The target is a bacterial DUF721 domain-containing protein, or possibly one domain of it: MKLNQQLNLKEVLLAALKSKLNSSDYCALLLYEKWESICGKEISEKTKPKSLYKNVLTVSVENPVLIFELGFIKNEFITKINEFFSSEINGLHLDKTIKIKNIRFVNK

The starting binder is a nanobody (VHH): EVKLVESGGGLVQPGGSLRLSCAASGSASGLLAIGWYRQTPGKQRDLVADILYRDFIRYGDSVKGRFTISRDNTKNTVYLQMNSLKPEDTAVYYCYGRDRSNVEYWGQGTQVTVSS

A model of the two together, with the target as the first chain:
Amino acid sequence: MKLNQQLNLKEVLLAALKSKLNSSDYCALLLYEKWESICGKEISEKTKPKSLYKNVLTVSVENPVLIFELGFIKNEFITKINEFFSSEINGLHLDKTIKIKNIRFVNK
Amino acid sequence: EVKLVESGGGLVQPGGSLRLSCAASGSASGLLAIGWYRQTPGKQRDLVADILYRDFIRYGDSVKGRFTISRDNTKNTVYLQMNSLKPEDTAVYYCYGRDRSNVEYWGQGTQVTVSS
């Protein structure tokens, strides 16, 4: 009774959620799962992608000083996230092009 | 009040390697970003590579896989290892930084020439 032990449980869960979530919610989940690889350890320890709505990504941030600083690199974030989405079309996680237009940083 | 000092430029044959260094000095405030841009005559400065915060790394498309940016956190120094150099990499390479108030700083530039 070891058949399911060889499955990649994360990939199975992502596939199941992909079929059950709308495109924006699935993209937000994918960003959450890959957040450190997108923005590095320091930023990922202090931030979380929360939601994607009408091409605006909401990111929660630990404190107001960091929100101020992240505002200066918003375009760099947008570029990196959109590069990630483009690469994931070929990576089996996305079926079509998704791009964000903006990021809203919120304190939580 | 941040000063950026480049070193390591020079003349090299195609396929060769160079390593650039940039030391940041100044008051106690940290940098938001540090890295490298390059400029050929008559063109705008293009991103080569930078590090935002400690480890948010970006590369320009034309250098991905050939160049590696790294940082010595104890010395406030960033390095650019340039491998498999091509004539198209010939440019003035500038160290570039931004502080946490988004003030930009530029080094004086170092010439890199890739020619037979």

The site is a helical surface where the target's hydrophobic Ile43, Leu66, Leu70, Phe72, Ile73 and Phe77 lie among the charged Glu42, Glu69, Glu76 and Lys80. The nanobody meets it mainly through CDR2 residues 52 to 58, joined by Leu32 of CDR1 and by Arg98, Arg100 and Asn102 of CDR3. Numbering is sequential along each chain and follows no antibody scheme.

All structures and effects on binding described here are computed predictions, not laboratory measurements. Each variant is made from, and compared with, the best design so far, called the parent sequence.

The first variant combines L52M and Y53I in CDR2, and it ranks better. Met52 rests against the target's Ile73 and Glu76, as leucine did. Ile53 covers less surface than tyrosine and gives up a hydrogen bond to target Glu69, which now forms a salt bridge with the binder's Arg54. The smaller side chain may make room for that pairing, although neither change is tested alone. Both are carried forward.

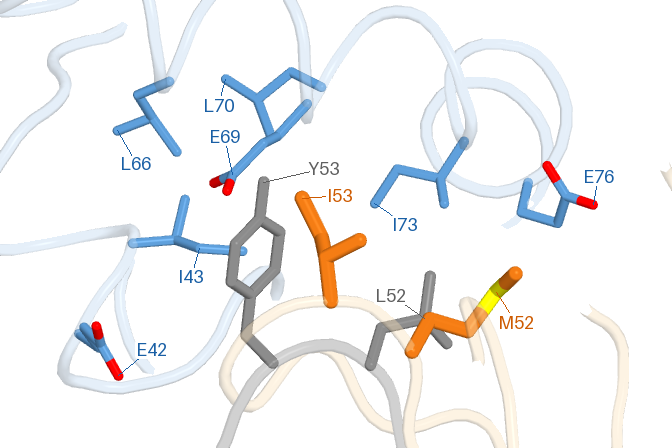
L52M and Y53I are shown near target Glu69, Leu70, Ile73 and Glu76, with old side chains gray, new ones orange and target residues blue. Throughout, dashed lines are the polar contacts of just the one model drawn; the discussion ignores those that don't recur across predictions.

With R98Q and R100I in CDR3, predicted affinity decreases sharply. In the parent sequence, Arg98 pairs with the target's Glu76 and Arg100 lies against its Phe72. The variant cannot be placed reliably, so its contacts are unknown, but removing positive charges beside an acidic surface is a plausible cost.

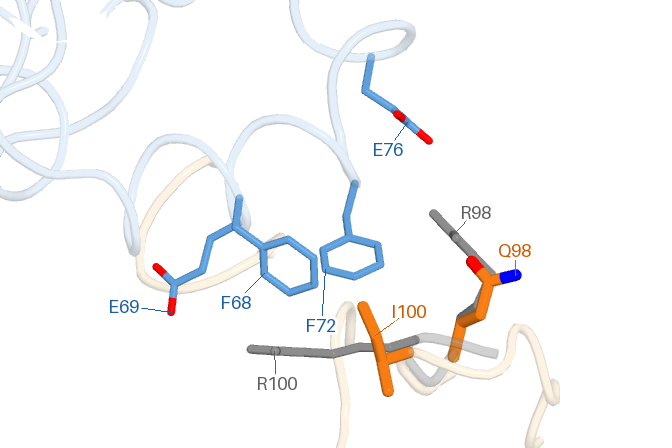
R98Q and R100I are laid onto the parent's pose beside target Glu69, Phe72 and Glu76.

The combination of L32W, R54H and R58K ranks far worse. Trp32 keeps leucine's partners, target Phe72 and Ile73. His54 replaces the salt bridge with hydrogen bonds to target Glu42 and Glu69, while Lys58 only grazes target Glu76, on which arginine rested. The binder's Ile53 and Asp55 also lose contacts, suggesting a loosening along CDR2 that cannot be assigned to one change.

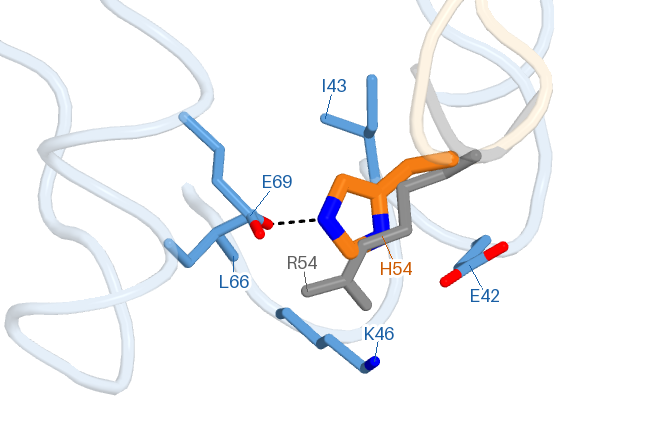
R54H is shown among target Glu42, Ile43, Leu66 and Glu69.

On its own, F56M in CDR2 is predicted to be harmful. The phenylalanine ring sits among the target's Cys39, Ile43, Ile73, Glu76, Phe77 and Lys80, whereas methionine reaches only Cys39, Ile43 and Phe77. The binder's Arg54 also loses its salt bridge. A broad, rigid ring probably fills this space better than a flexible chain, even a hydrophobic one.

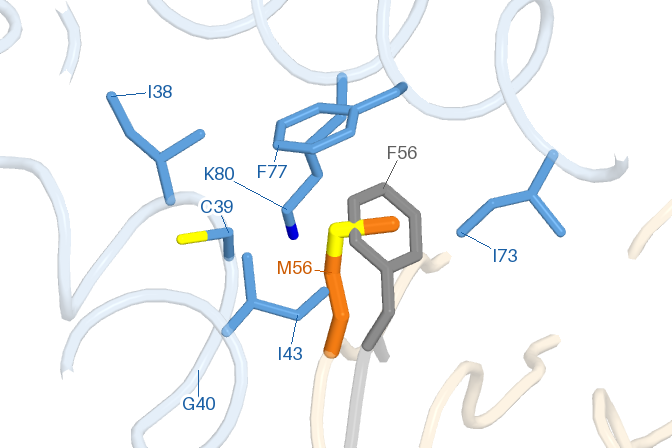
F56M is shown with target Cys39, Ile43, Ile73, Phe77 and Lys80.

A variant carrying M52I, R54K and R58K ranks far worse. These CDR2 changes preserve charge, yet no dependable binding geometry emerges. In the parent sequence, Met52 and Arg58 both touch target Glu76, and Arg54 pairs with target Glu69. Shape and reach may therefore matter, since isoleucine branches near the backbone and lysine lacks arginine's flat guanidinium group.

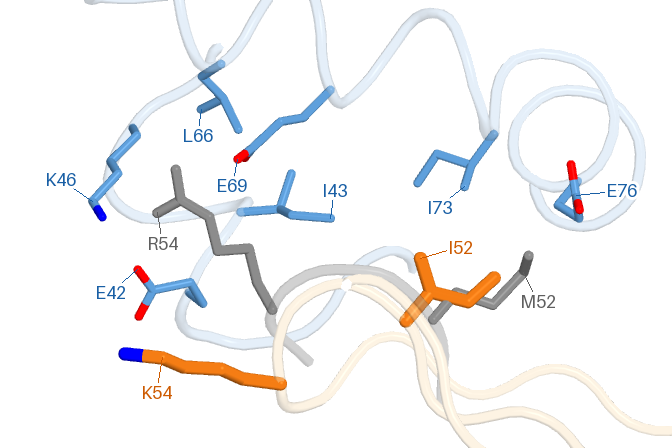
M52I and R54K appear beside target Glu42, Glu69, Ile73 and Glu76.

Changing all three loops through L32R, I53Y and R100Y greatly decreases predicted affinity. The replaced residues cover the target's Glu69, Leu70, Phe72 and Ile73, and where their replacements sit is uncertain. Tyr53 was accommodated in the starting design, so suspicion falls more on the new charge at binder position 32 or the lost one at 100.

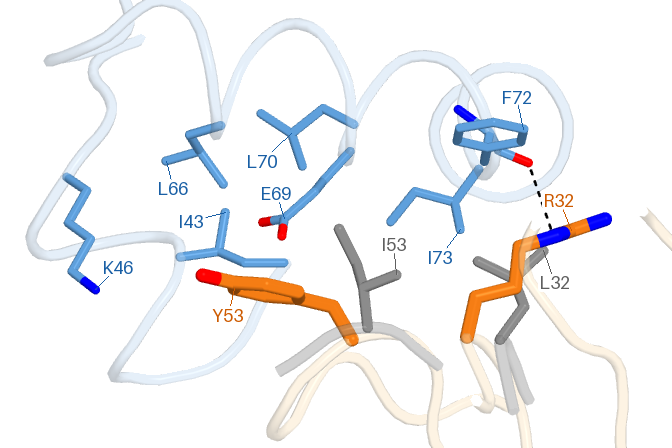
L32R and I53Y appear with target Glu69, Leu70, Phe72 and Ile73.

Together, R54F and R100K are predicted to be very harmful. Phe54 spreads onto the target's Leu66, Leu70 and Ile73, and Lys100 takes over the salt bridge to its Glu69. The nanobody shifts, its Leu32 leaving target Ile73 and its Asp55 leaving target Gly40. The wider hydrophobic contact seems to come at the expense of the surrounding fit.

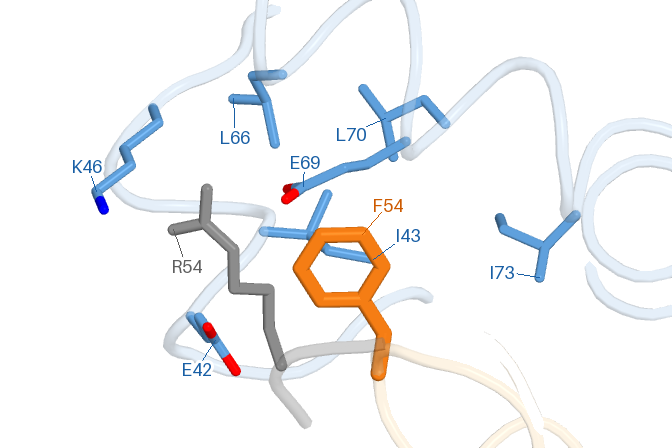
R54F is shown among target Glu42, Ile43, Leu66, Glu69, Leu70 and Ile73.

Pairing L32F with R54H gives a variant that ranks far worse. Its placement on the target is unresolved. Histidine is shorter than arginine and mostly neutral, so it is unlikely to keep the salt bridge to target Glu69, but the larger side chain at binder position 32 could equally be responsible.

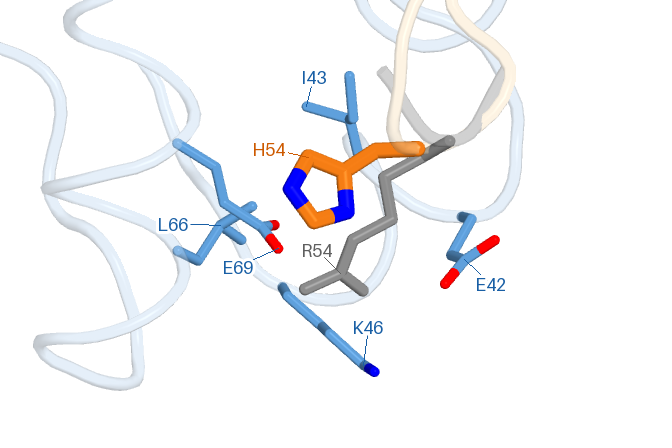
R54H is laid onto the parent's pose near target Glu42, Lys46 and Glu69.

When R54Y is made alone, predicted affinity decreases steeply. Tyrosine keeps arginine's contacts with target Glu42 and Ile43, adds Leu66, and exchanges the Glu69 salt bridge for a hydrogen bond. As with Phe54, the nanobody moves, and its Leu32, Ile53 and Asp55 lose contacts. In this sequence, the loop apparently cannot seat the ring without disturbing its neighbours.

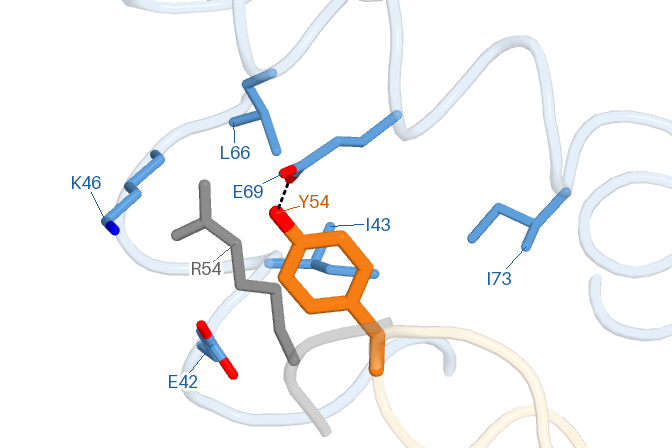
R54Y is shown with target Glu42, Ile43, Leu66 and Glu69.

L32F in CDR1 with N102G in CDR3 ranks far worse. Although larger than leucine, Phe32 retains target Ile73 but loses Phe72. Binder position 102 makes no lasting contact before or after. Poorer packing by the ring or a more flexible CDR3 could explain the result.

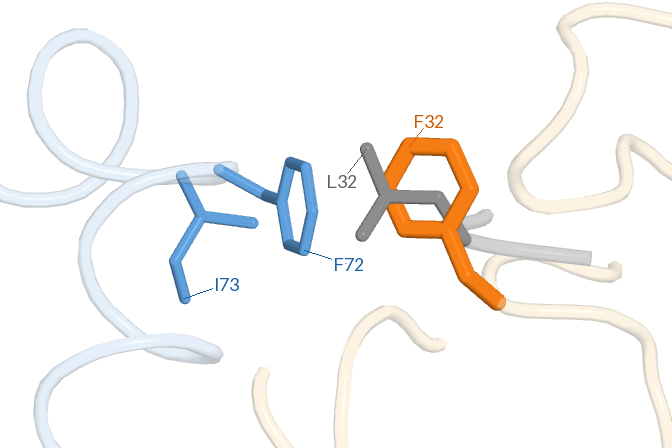
L32F appears beside target Phe72 and Ile73.

The changes L32E and R58V are predicted to be strongly harmful. No trustworthy arrangement of the complex is found, leaving only the old contacts as a guide. Glutamate would bring a charge against the target's nonpolar Phe72 and Ile73, while valine would remove a long, positive side chain from beside its Glu76.

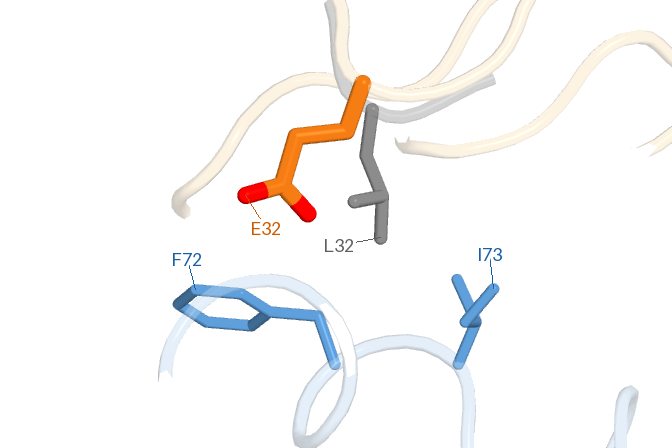
L32E is laid onto the parent's pose next to target Phe72 and Ile73.

With I53F in CDR2 and S101A and N102G in CDR3, the design ranks far worse. Phe53 keeps isoleucine's partners and extends to the target's Glu42, Ile43 and Leu66, but the binder's Leu32, Met52 and Arg54 each give up an existing contact. The ring may crowd them. Neither CDR3 position steadily touches the target, although an indirect effect of the glycine remains possible.

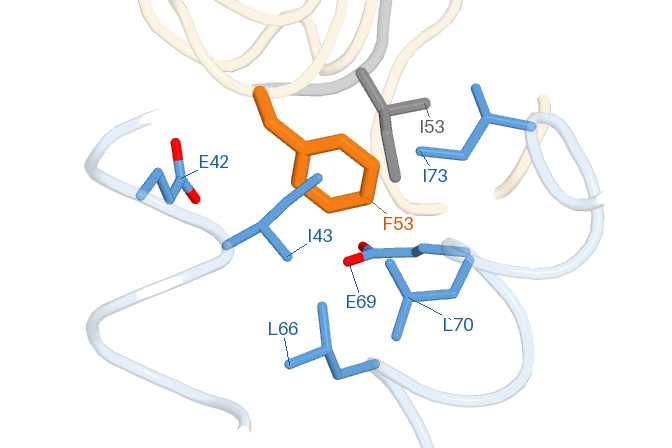
I53F is shown among target Glu42, Ile43, Leu66, Glu69, Leu70 and Ile73.

The single CDR2 change D55Q markedly decreases predicted affinity. Asp55 lies close to the like charge of target Glu42, but it also hydrogen-bonds to the backbone of target Lys41 and Glu42. Glutamine removes both the repulsion and those bonds, and the binder's Arg54 slips off target Glu42 and Ile43. The longer side chain may fit poorly at this close approach.

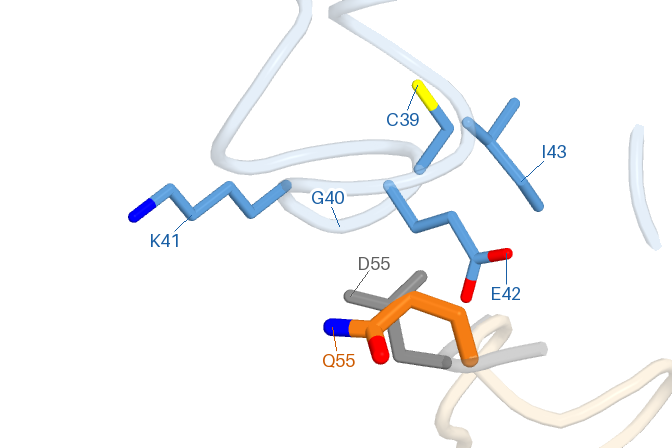
D55Q appears alongside target Gly40, Lys41, Glu42 and Ile43.

A variant combining R54Y, D55S and S101A ranks better. Tyr54 gives up arginine's salt bridge and lies against the target's Ile43, Leu66 and Glu69. Ser55 trades aspartate's backbone bonds for a hydrogen bond to target Glu42, without the charge repulsion, while Ala101 has no stable partner. Since R54Y alone ranked far worse, its companions make the difference. A small, neutral neighbour at 55 probably lets the ring settle, although a contribution from Ala101 cannot be excluded. All three changes enter the parent sequence.

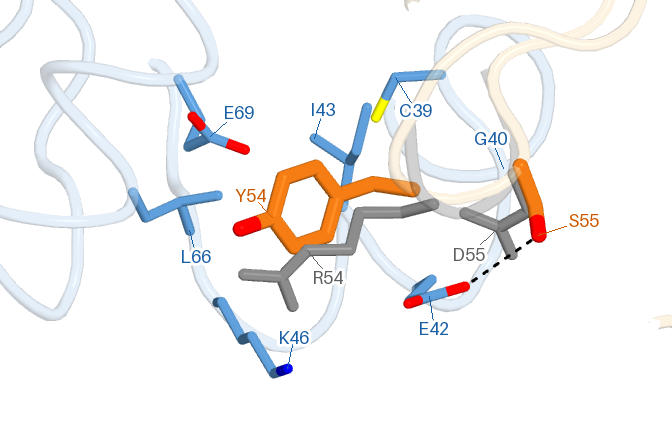
R54Y and D55S are shown with target Glu42, Ile43, Leu66 and Glu69.

In CDR3, D99T is predicted to be helpful. Neither aspartate nor threonine touches the target consistently, although the binder's Leu32 regains target Ile73. Direct contacts do not explain the result, which may reflect altered loop shape or less negative charge near an acidic site. Thr99 is kept.

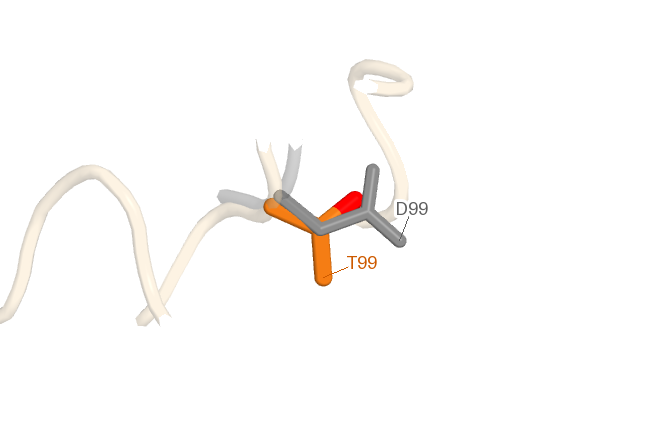
D99T is shown with no target residue close enough to be drawn.

Introducing L32Y and Y54R makes the design rank worse. Tyr32 touches the same target residues as leucine. Arg54 restores the salt bridge to target Glu69, but both it and the binder's Phe56 lose target Ile43, and Ser55 redirects its hydrogen bonding to the target backbone. The recovered ion pair seems not to compensate for the lost packing or the extra bulk at 32.

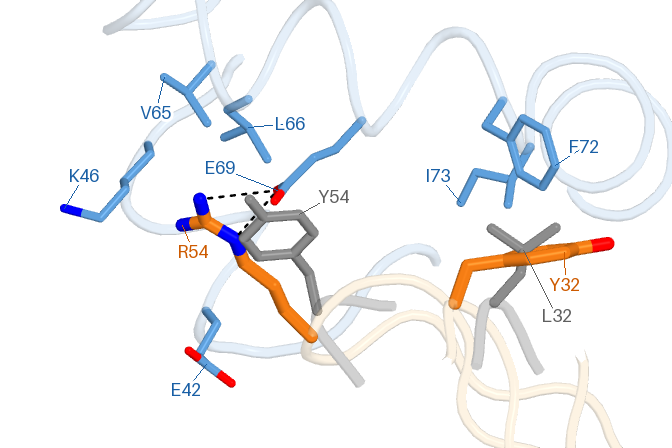
L32Y and Y54R appear with target Glu42, Leu66, Glu69, Phe72 and Ile73.

Under I53E, S55P and F56T, all in CDR2, predicted affinity decreases by a wide margin. The complex has no well-defined geometry, and each change has a plausible cost. Glutamate would face the target's Glu69 and Ile73, proline cannot supply serine's hydrogen bond to its Glu42, and threonine would leave much of the space beside its Phe77 empty.

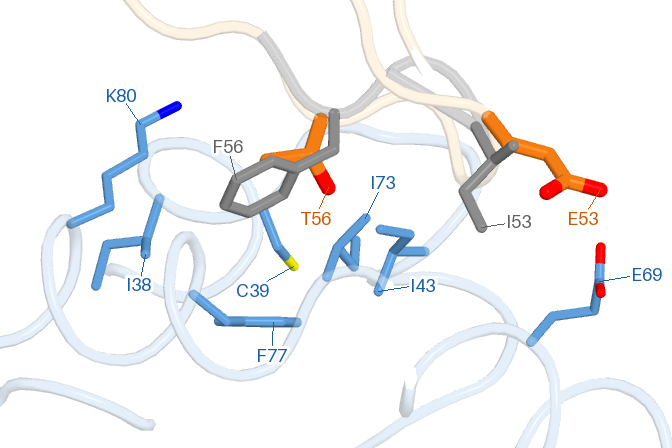
I53E and F56T are laid onto the parent's pose near target Ile43, Glu69, Ile73 and Phe77.

The best design overall carries L52M, Y53I, R54Y, D55S, D99T and S101A. It ranks far better than the start, and its interface is predicted with confidence.

Its sequence is: EVKLVESGGGLVQPGGSLRLSCAASGSASGLLAIGWYRQTPGKQRDLVADIMIYSFIRYGDSVKGRFTISRDNTKNTVYLQMNSLKPEDTAVYYCYGRTRANVEYWGQGTQVTVSS

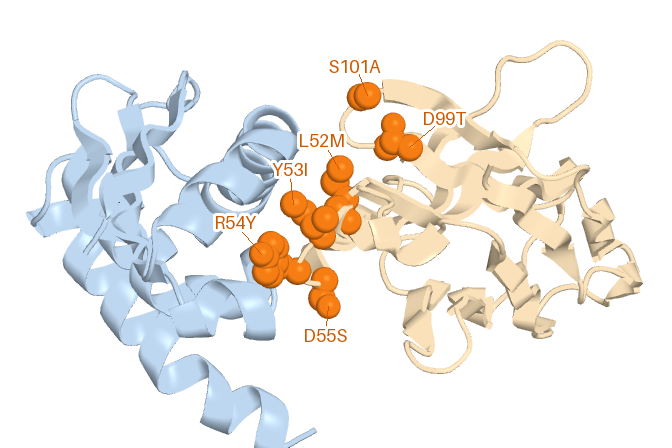
The whole final complex shows the target in pale blue, the binder in pale orange and the side chains that differ from the start as orange spheres.

Against this target, the predictions favor a CDR2 that covers the hydrophobic surface with side chains sized to fit one another. Phe56 supplies a ring between target Ile43, Ile73 and Phe77, where methionine does less well, and the backbone of binder Ile57 hydrogen-bonds to target Lys80. Met52 and Ile53 provide nonaromatic packing over target Ile73. Tyr54 covers target Ile43 and Leu66, but is favored only as part of a set with the small, polar Ser55 and with Ala101.

Around this core, the preferred binder keeps Leu32 against target Phe72 and Ile73 and meets the target's glutamates with positive side chains: Arg58 and Arg98 at Glu76, Arg100 at Glu69, and framework Lys64 at Glu83. Neutral threonine is favored over aspartate at binder position 99. Every variant replacing Leu32 or one of those arginines ranks worse, although each carries other changes too.

The predictions argue against shrinking Phe56, lengthening residue 55 to glutamine, and placing a ring at 54 while Asp55 remains. More tentatively, they disfavor charge or extra bulk at binder positions 32 and 53. A side chain that touches more of the target is not favored for that reason alone, particularly when its neighbours lose their own contacts.